# Designing a minibinder against a GyrI-like protein

The target is a GyrI-like small molecule binding domain-containing protein.

Target sequence: MDREKCCPRLDKGEWDKKEFVWEEKPFYRTKYRSAFYIPLNLGGVVKKAMDEISGRDLIPEQVMMLSKEESMFSSTLLVSIKEDAGADDLPREKLSGKYLAMLFEGSYKETGKWVKEIENYLEEKGKRADELLFWYVTCPKCIKRYGGAQTVIFAKTG

Starting binder: PPPSHQLTMDQKVRMPIEYTERMLREGKRDAAKSYLDETVEGYTNFYGEEVRDLFADIRKRFQ

Modelled complex:
Amino acid sequence: MDREKCCPRLDKGEWDKKEFVWEEKPFYRTKYRSAFYIPLNLGGVVKKAMDEISGRDLIPEQVMMLSKEESMFSSTLLVSIKEDAGADDLPREKLSGKYLAMLFEGSYKETGKWVKEIENYLEEKGKRADELLFWYVTCPKCIKRYGGAQTVIFAKTG
Amino acid sequence: PPPSHQLTMDQKVRMPIEYTERMLREGKRDAAKSYLDETVEGYTNFYGEEVRDLFADIRKRFQ
Repeated sequence: MDREKCCPRLDKGEWDKKEFVWEEKPFYRTKYRSAFYIPLNLGGVVKKAMDEISGRDLIPEQVMMLSKEESMFSSTLLVSIKEDAGADDLPREKLSGKYLAMLFEGSYKETGKWVKEIENYLEEKGKRADELLFWYVTCPKCIKRYGGAQTVIFAKTG
Repeated sequence: PPPSHQLTMDQKVRMPIEYTERMLREGKRDAAKSYLDETVEGYTNFYGEEVRDLFADIRKRFQ
């Protein structure tokens, strides 16, 4: 119980080289603006999303915040919600398919290296990533405090 | 446009620098300064303080 509750610290045994099969897995869907790929006001977007999810009692045991890059100026943010969601106006996206998760530790500037590691891993198995989703687990405050960041990259394989 | 993970840091920062320079050519100095300050803050928060140095030359335009 030595860790502060600012950001989760994920276990490699649960998130690295793990395949997930999703069938219409629900996410709260929103967008955030970027300045040539860099998120603007992502903290505010996350706060609003969590407020809306919390207000509907949809917070799951593990919150995942998946970024899907749409352009250098915009990204989609998908925030996981409980499976029992569907009777309201909350904007949603449902994901179906096979996703490989891999966990990386280090500066987010190393993301290009990590994507190549995923691509090599999949190529050895005769597979390709159809889509990449980025979970930047560690916020700037926690990066400074803990001396590093965790990233989970999901690669859609089927 | 290529996804961000395929770009070097120098390639990534070149685009907002060129955008800032375009605003300066259009006479929009205050908007350019505000945009650059926000961009530099975003890059340092996300990638670390060391990337600030990549903006040093363009920041001199506002001294």

Nothing here was made or tested: all structures and binding effects are predictions.

## L7F+F46L

Problem: The binder's L7 rests on target Y37, and its F46 on target I38, P39, Y108 and Y136. What happens to predicted binding with L7F+F46L?

Solution: It falls sharply, and no reliable pose emerges. Leucine may underfill the aromatic-lined site, though L7F could also be responsible.

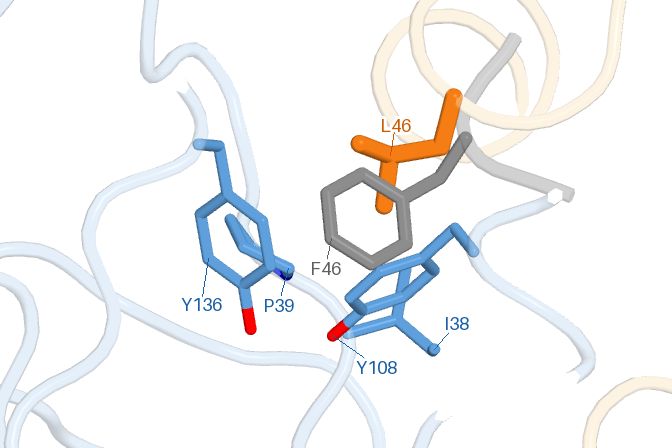
F46L (old side chain gray, new orange) beside target I38, P39, Y108 and Y136 (blue). These views use one predicted model apiece and draw its polar contacts as dashes; only those that persist from model to model count as bonds in the text.

## M15L+E18R

Problem: Binder M15 touches target F36 and Y37, while binder E18 has no steady partner. Does M15L+E18R sacrifice predicted strength?

Solution: Yes, and the placement becomes uncertain. Either the branched leucine or the charge reversal could be the cause.

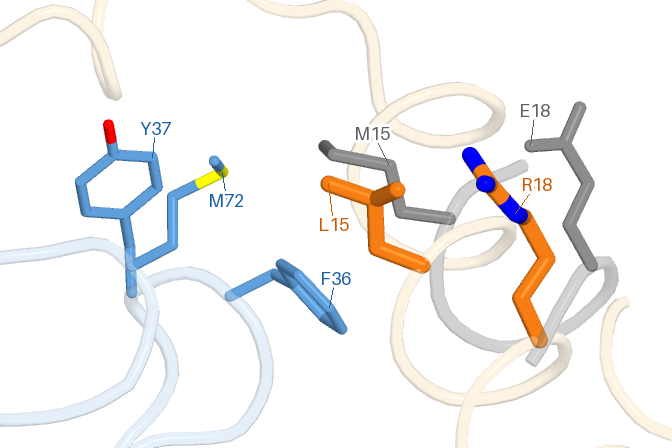
M15L+E18R with target F36, Y37 and M72.

## Y19H+Y47F

Problem: Binder Y19 meets target F36, and binder Y47 meets target I38, Y108 and K109. Is modelled binding tighter or looser after Y19H+Y47F?

Solution: Looser. Both new rings keep the same partners, so the contacts leave the loss unexplained.

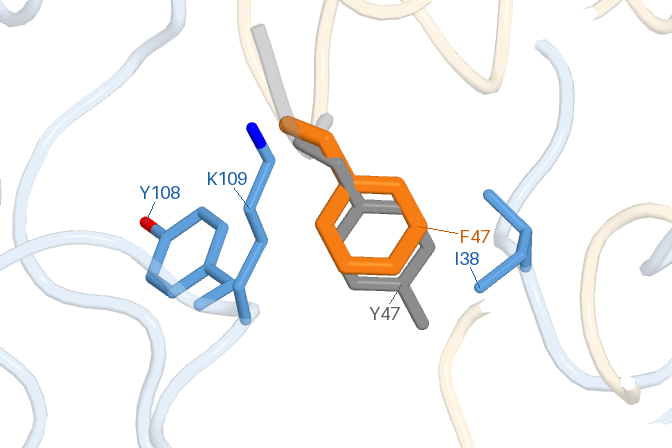
Y47F with target I38, Y108 and K109.

## P2L+M15L

Problem: Binder P2 hydrogen-bonds through its backbone to target Y37, which binder M15 touches along with target F36. How does predicted binding respond to P2L+M15L?

Solution: It stays about level, so the starting binder remains the working design. The backbone bond survives, and L15 keeps only target F36, but binder K12 and Y47 pick up target Y37. Leucine seems tolerable at 15, casting suspicion on E18R earlier.

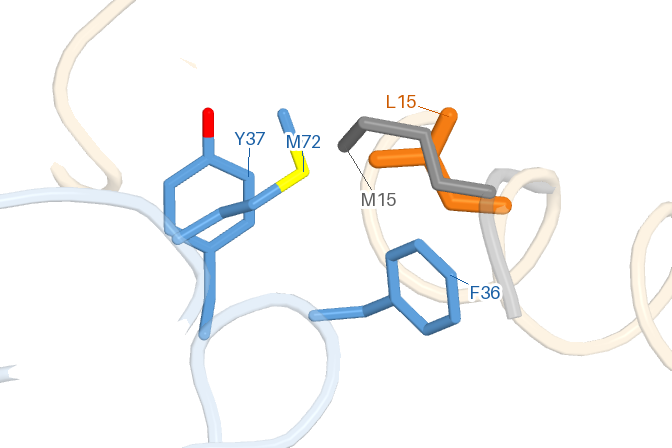
M15L with target F36, Y37 and M72.

## M15A+E50H

Problem: Binder M15 lies against target F36 and Y37, and binder E50 forms a salt bridge with target K109. Does M15A+E50H cost predicted strength?

Solution: Yes, a great deal, with no dependable pose. Losing both a hydrophobic side chain and a charge pair is a plausible cause.

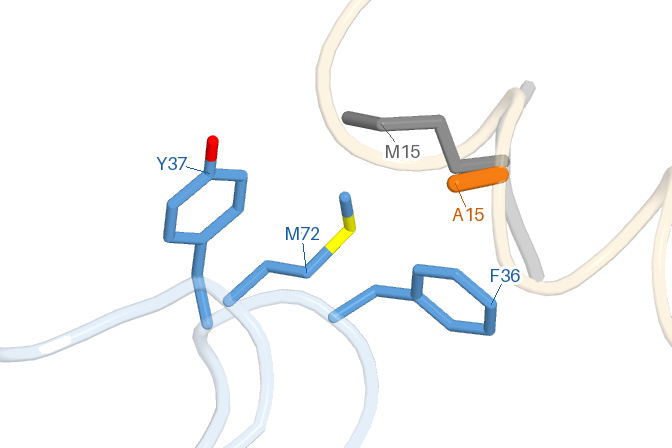
M15A, overlaid on the working design's pose, with target F36, Y37 and M72.

## P2I+F46I

Problem: Binder P2 bonds to target Y37, and binder F46 sits among target I38, P39, Y108 and Y136. Should we expect tighter or looser binding after P2I+F46I?

Solution: Looser. I2 keeps the backbone bond, but I46 loses target P39 and Y136, suggesting that the site needs the ring's reach.

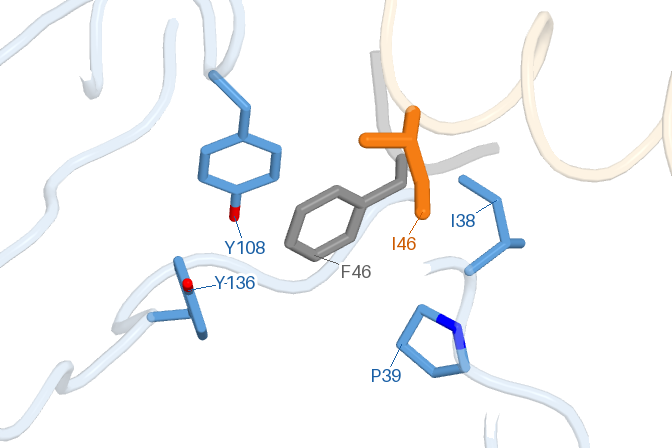
F46I with target I38, P39, Y108 and Y136.

## M15Y+F46L

Problem: Binder M15 contacts target F36 and Y37, while binder F46 reaches target I38, P39, Y108 and Y136. Where does M15Y+F46L take predicted binding?

Solution: Down, and the binding position is unclear. The missing ring at 46 is again a suspect, though tyrosine at 15 may contribute.

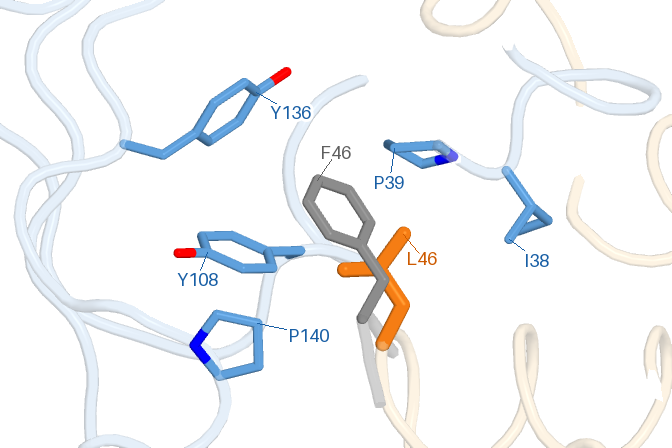
F46L with target I38, P39, Y108, Y136 and P140.

## N45I+F46L

Problem: Binder N45 grazes target P140, next to binder F46's site at target Y108 and Y136. Does N45I+F46L give up predicted strength?

Solution: Yes, heavily, and the pose is unresolved. Extra hydrophobicity next door apparently cannot replace the phenylalanine.

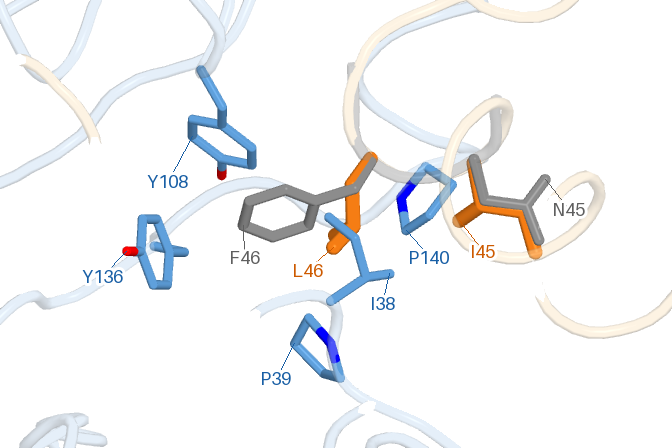
N45I+F46L, overlaid on the working design's pose, with target I38, P39, Y108, Y136 and P140.

## H5I+F46V

Problem: Binder H5 leans on target T111, V115 and L132, and binder F46 on target I38, P39, Y108 and Y136. Is predicted binding tighter or looser with H5I+F46V?

Solution: Much looser, without a trustworthy pose. Valine probably leaves even more space than leucine, but H5I's share is unknown.

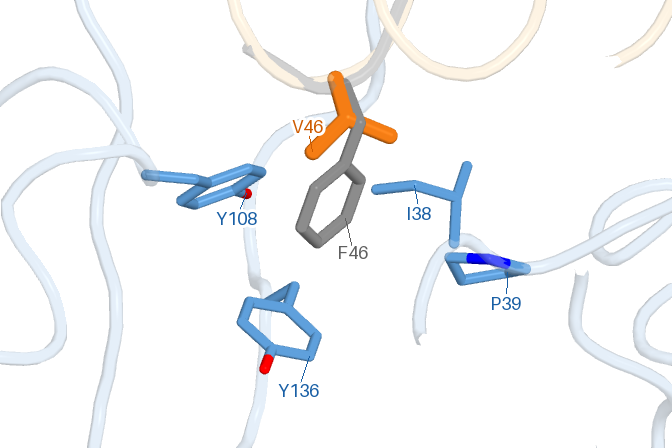
F46V, overlaid on the working design's pose, with target I38, P39, Y108 and Y136.

## E38K+Y43R

Problem: Binder E38 touches target L40. Binder Y43 touches target I38 and hydrogen-bonds to the backbone of target F36. What does E38K+Y43R do to predicted binding?

Solution: It weakens, and the placement is doubtful. Two new positive charges may suit this largely hydrophobic loop poorly.

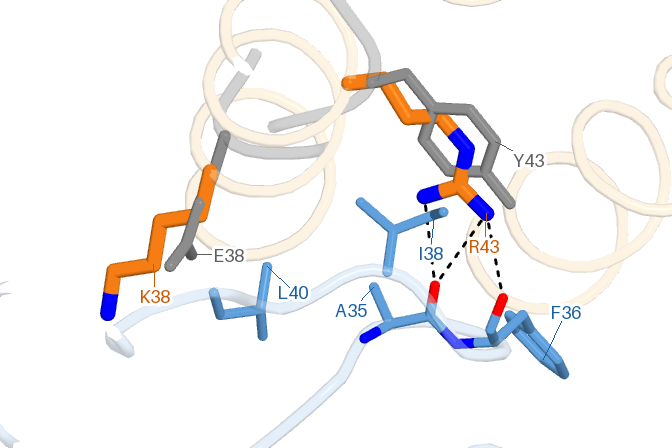
E38K+Y43R with target A35, F36, I38 and L40.

## Y43G+Y47W

Problem: Binder Y43 engages target F36 and I38, and binder Y47 lies on target I38, Y108 and K109. Does Y43G+Y47W sacrifice predicted strength?

Solution: No, strength improves, and this becomes the working design. W47 keeps all three partners, while G43 only brushes target I38. Binder K12 gains target Y37, binder Y35 shifts from target F36 to A35, and binder F46 loses target I38. Removing the bulk at 43 may let the helix settle better.

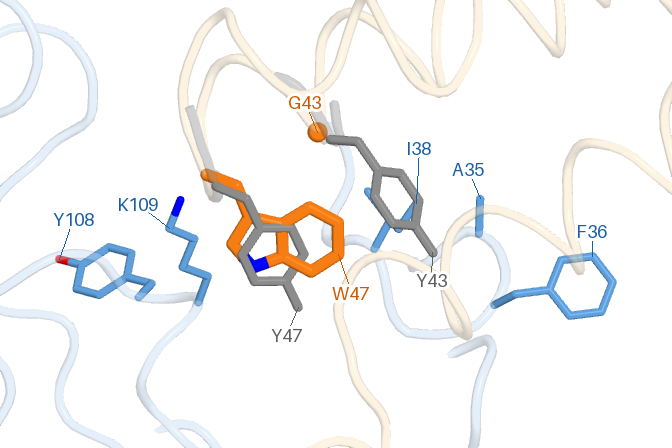
Y43G+Y47W with target A35, F36, I38, Y108 and K109.

## Y19H+G43Y

Problem: Binder Y19 rests on target F36, and binder G43 skims target I38. Is computed binding tighter or looser after Y19H+G43Y?

Solution: Far looser, with no settled pose. Tyrosine may crowd the interface beside W47, although Y19H has also appeared in an earlier loss.

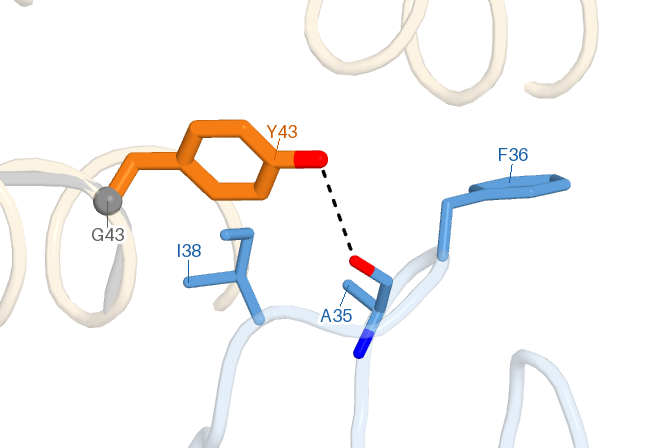
G43Y with target A35, F36 and I38.

## P16A+W47Y

Problem: Binder P16 contacts target F36, and binder W47 contacts target I38, Y108 and K109. What becomes of predicted binding with P16A+W47Y?

Solution: It rises greatly, giving a new working design that retains G43. Y47 holds the same partners, and A16 hardly reaches target F36. Binder K12 adds target I38, while binder M15 loses target Y37. Alanine may steady the first helix by restoring the backbone hydrogen bond that proline cannot donate, but its effect is not isolated. The earlier gain evidently does not require tryptophan.

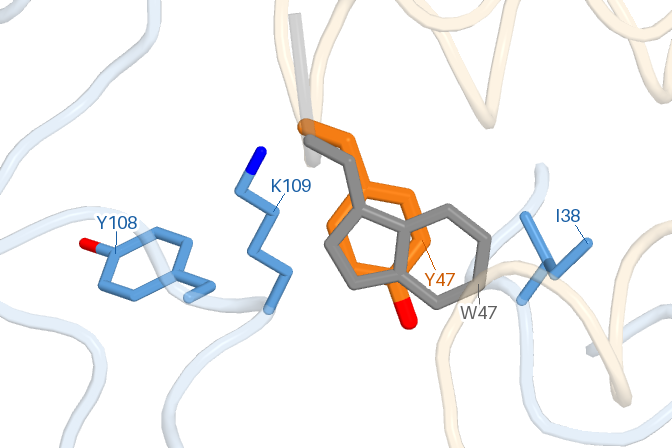
W47Y with target I38, Y108 and K109.

## Y47Q+E50K

Problem: Binder Y47 covers target I38, Y108 and K109, and binder E50 pairs with that same lysine. Does Y47Q+E50K cost predicted strength?

Solution: Yes, severely. Q47 makes only glancing contact with target S107, Y108 and K109, and K50 has no stable partner. Lost ring packing and repulsion from target K109 probably both matter.

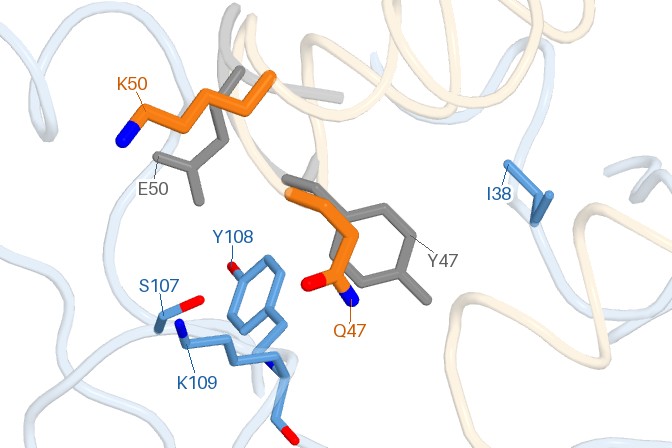
Y47Q+E50K with target I38, S107, Y108 and K109.

## S4G+E38R

Problem: Binder S4 touches target Y37 and hydrogen-bonds to target E69 through both backbone and side chain. Binder E38 touches target L40 and now forms a salt bridge with target R33. Do we expect tighter or looser binding from S4G+E38R?

Solution: Much looser, and the pose cannot be trusted. Glycine removes the hydroxyl and may loosen the loop, while arginine likely repels target R33.

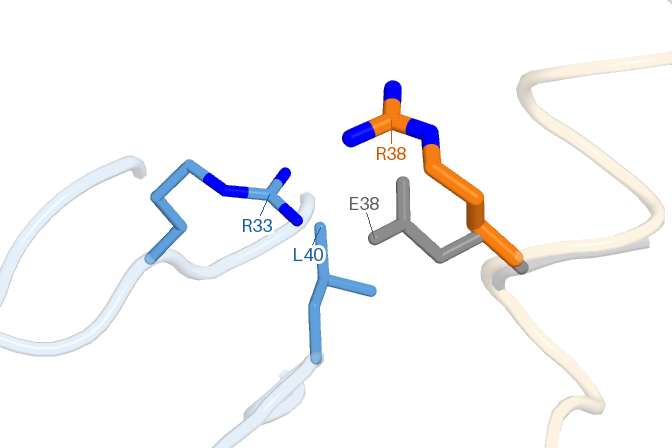
E38R, overlaid on the working design's pose, with target R33 and L40.

## K12I+M15W

Problem: Binder K12 lies along target Y37 and I38, and binder M15 touches target F36. What happens to predicted binding with K12I+M15W?

Solution: It decreases, so the working design stands. W15 reaches target F36, Y37 and M72, but I12 keeps only target I38, which binder Y47 loses. The larger ring may displace useful packing, or isoleucine may lack lysine's reach.

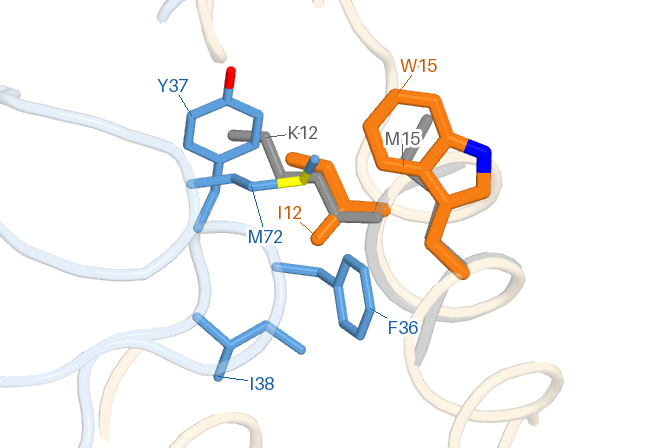
K12I+M15W with target F36, Y37, I38 and M72.

## The resulting binder

The best design carries P16A+Y43G. It has a confidently modelled interface and is predicted to bind far better than the starting binder.

Final sequence: PPPSHQLTMDQKVRMAIEYTERMLREGKRDAAKSYLDETVEGGTNFYGEEVRDLFADIRKRFQ

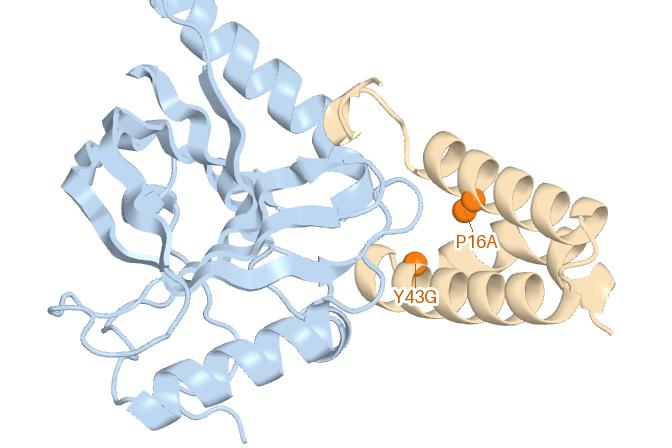
The final complex, with the target pale blue, the binder pale orange and the P16A+Y43G positions as orange spheres.

## What this target wants

The predictions favor aromatic rings at binder positions 46 and 47: phenylalanine against target P39, Y108 and Y136, and tyrosine against target I38, Y108 and K109. They also favor binder K12, M15 and Y19 around the target's F36–I38 loop, with leucine apparently tolerated at 15. Alanine at 16 and glycine at 43 are preferred together, despite making little contact.

The preferred polar anchors are binder S4 at target E69, binder E38 at target R33 and binder E50 at target K109. The models argue against aliphatic residues at binder position 46, glutamine at 47, histidine at 19, bulk at 43 and positive charge at 38 or 50. Because substitutions come in pairs, each of these preferences is an inference.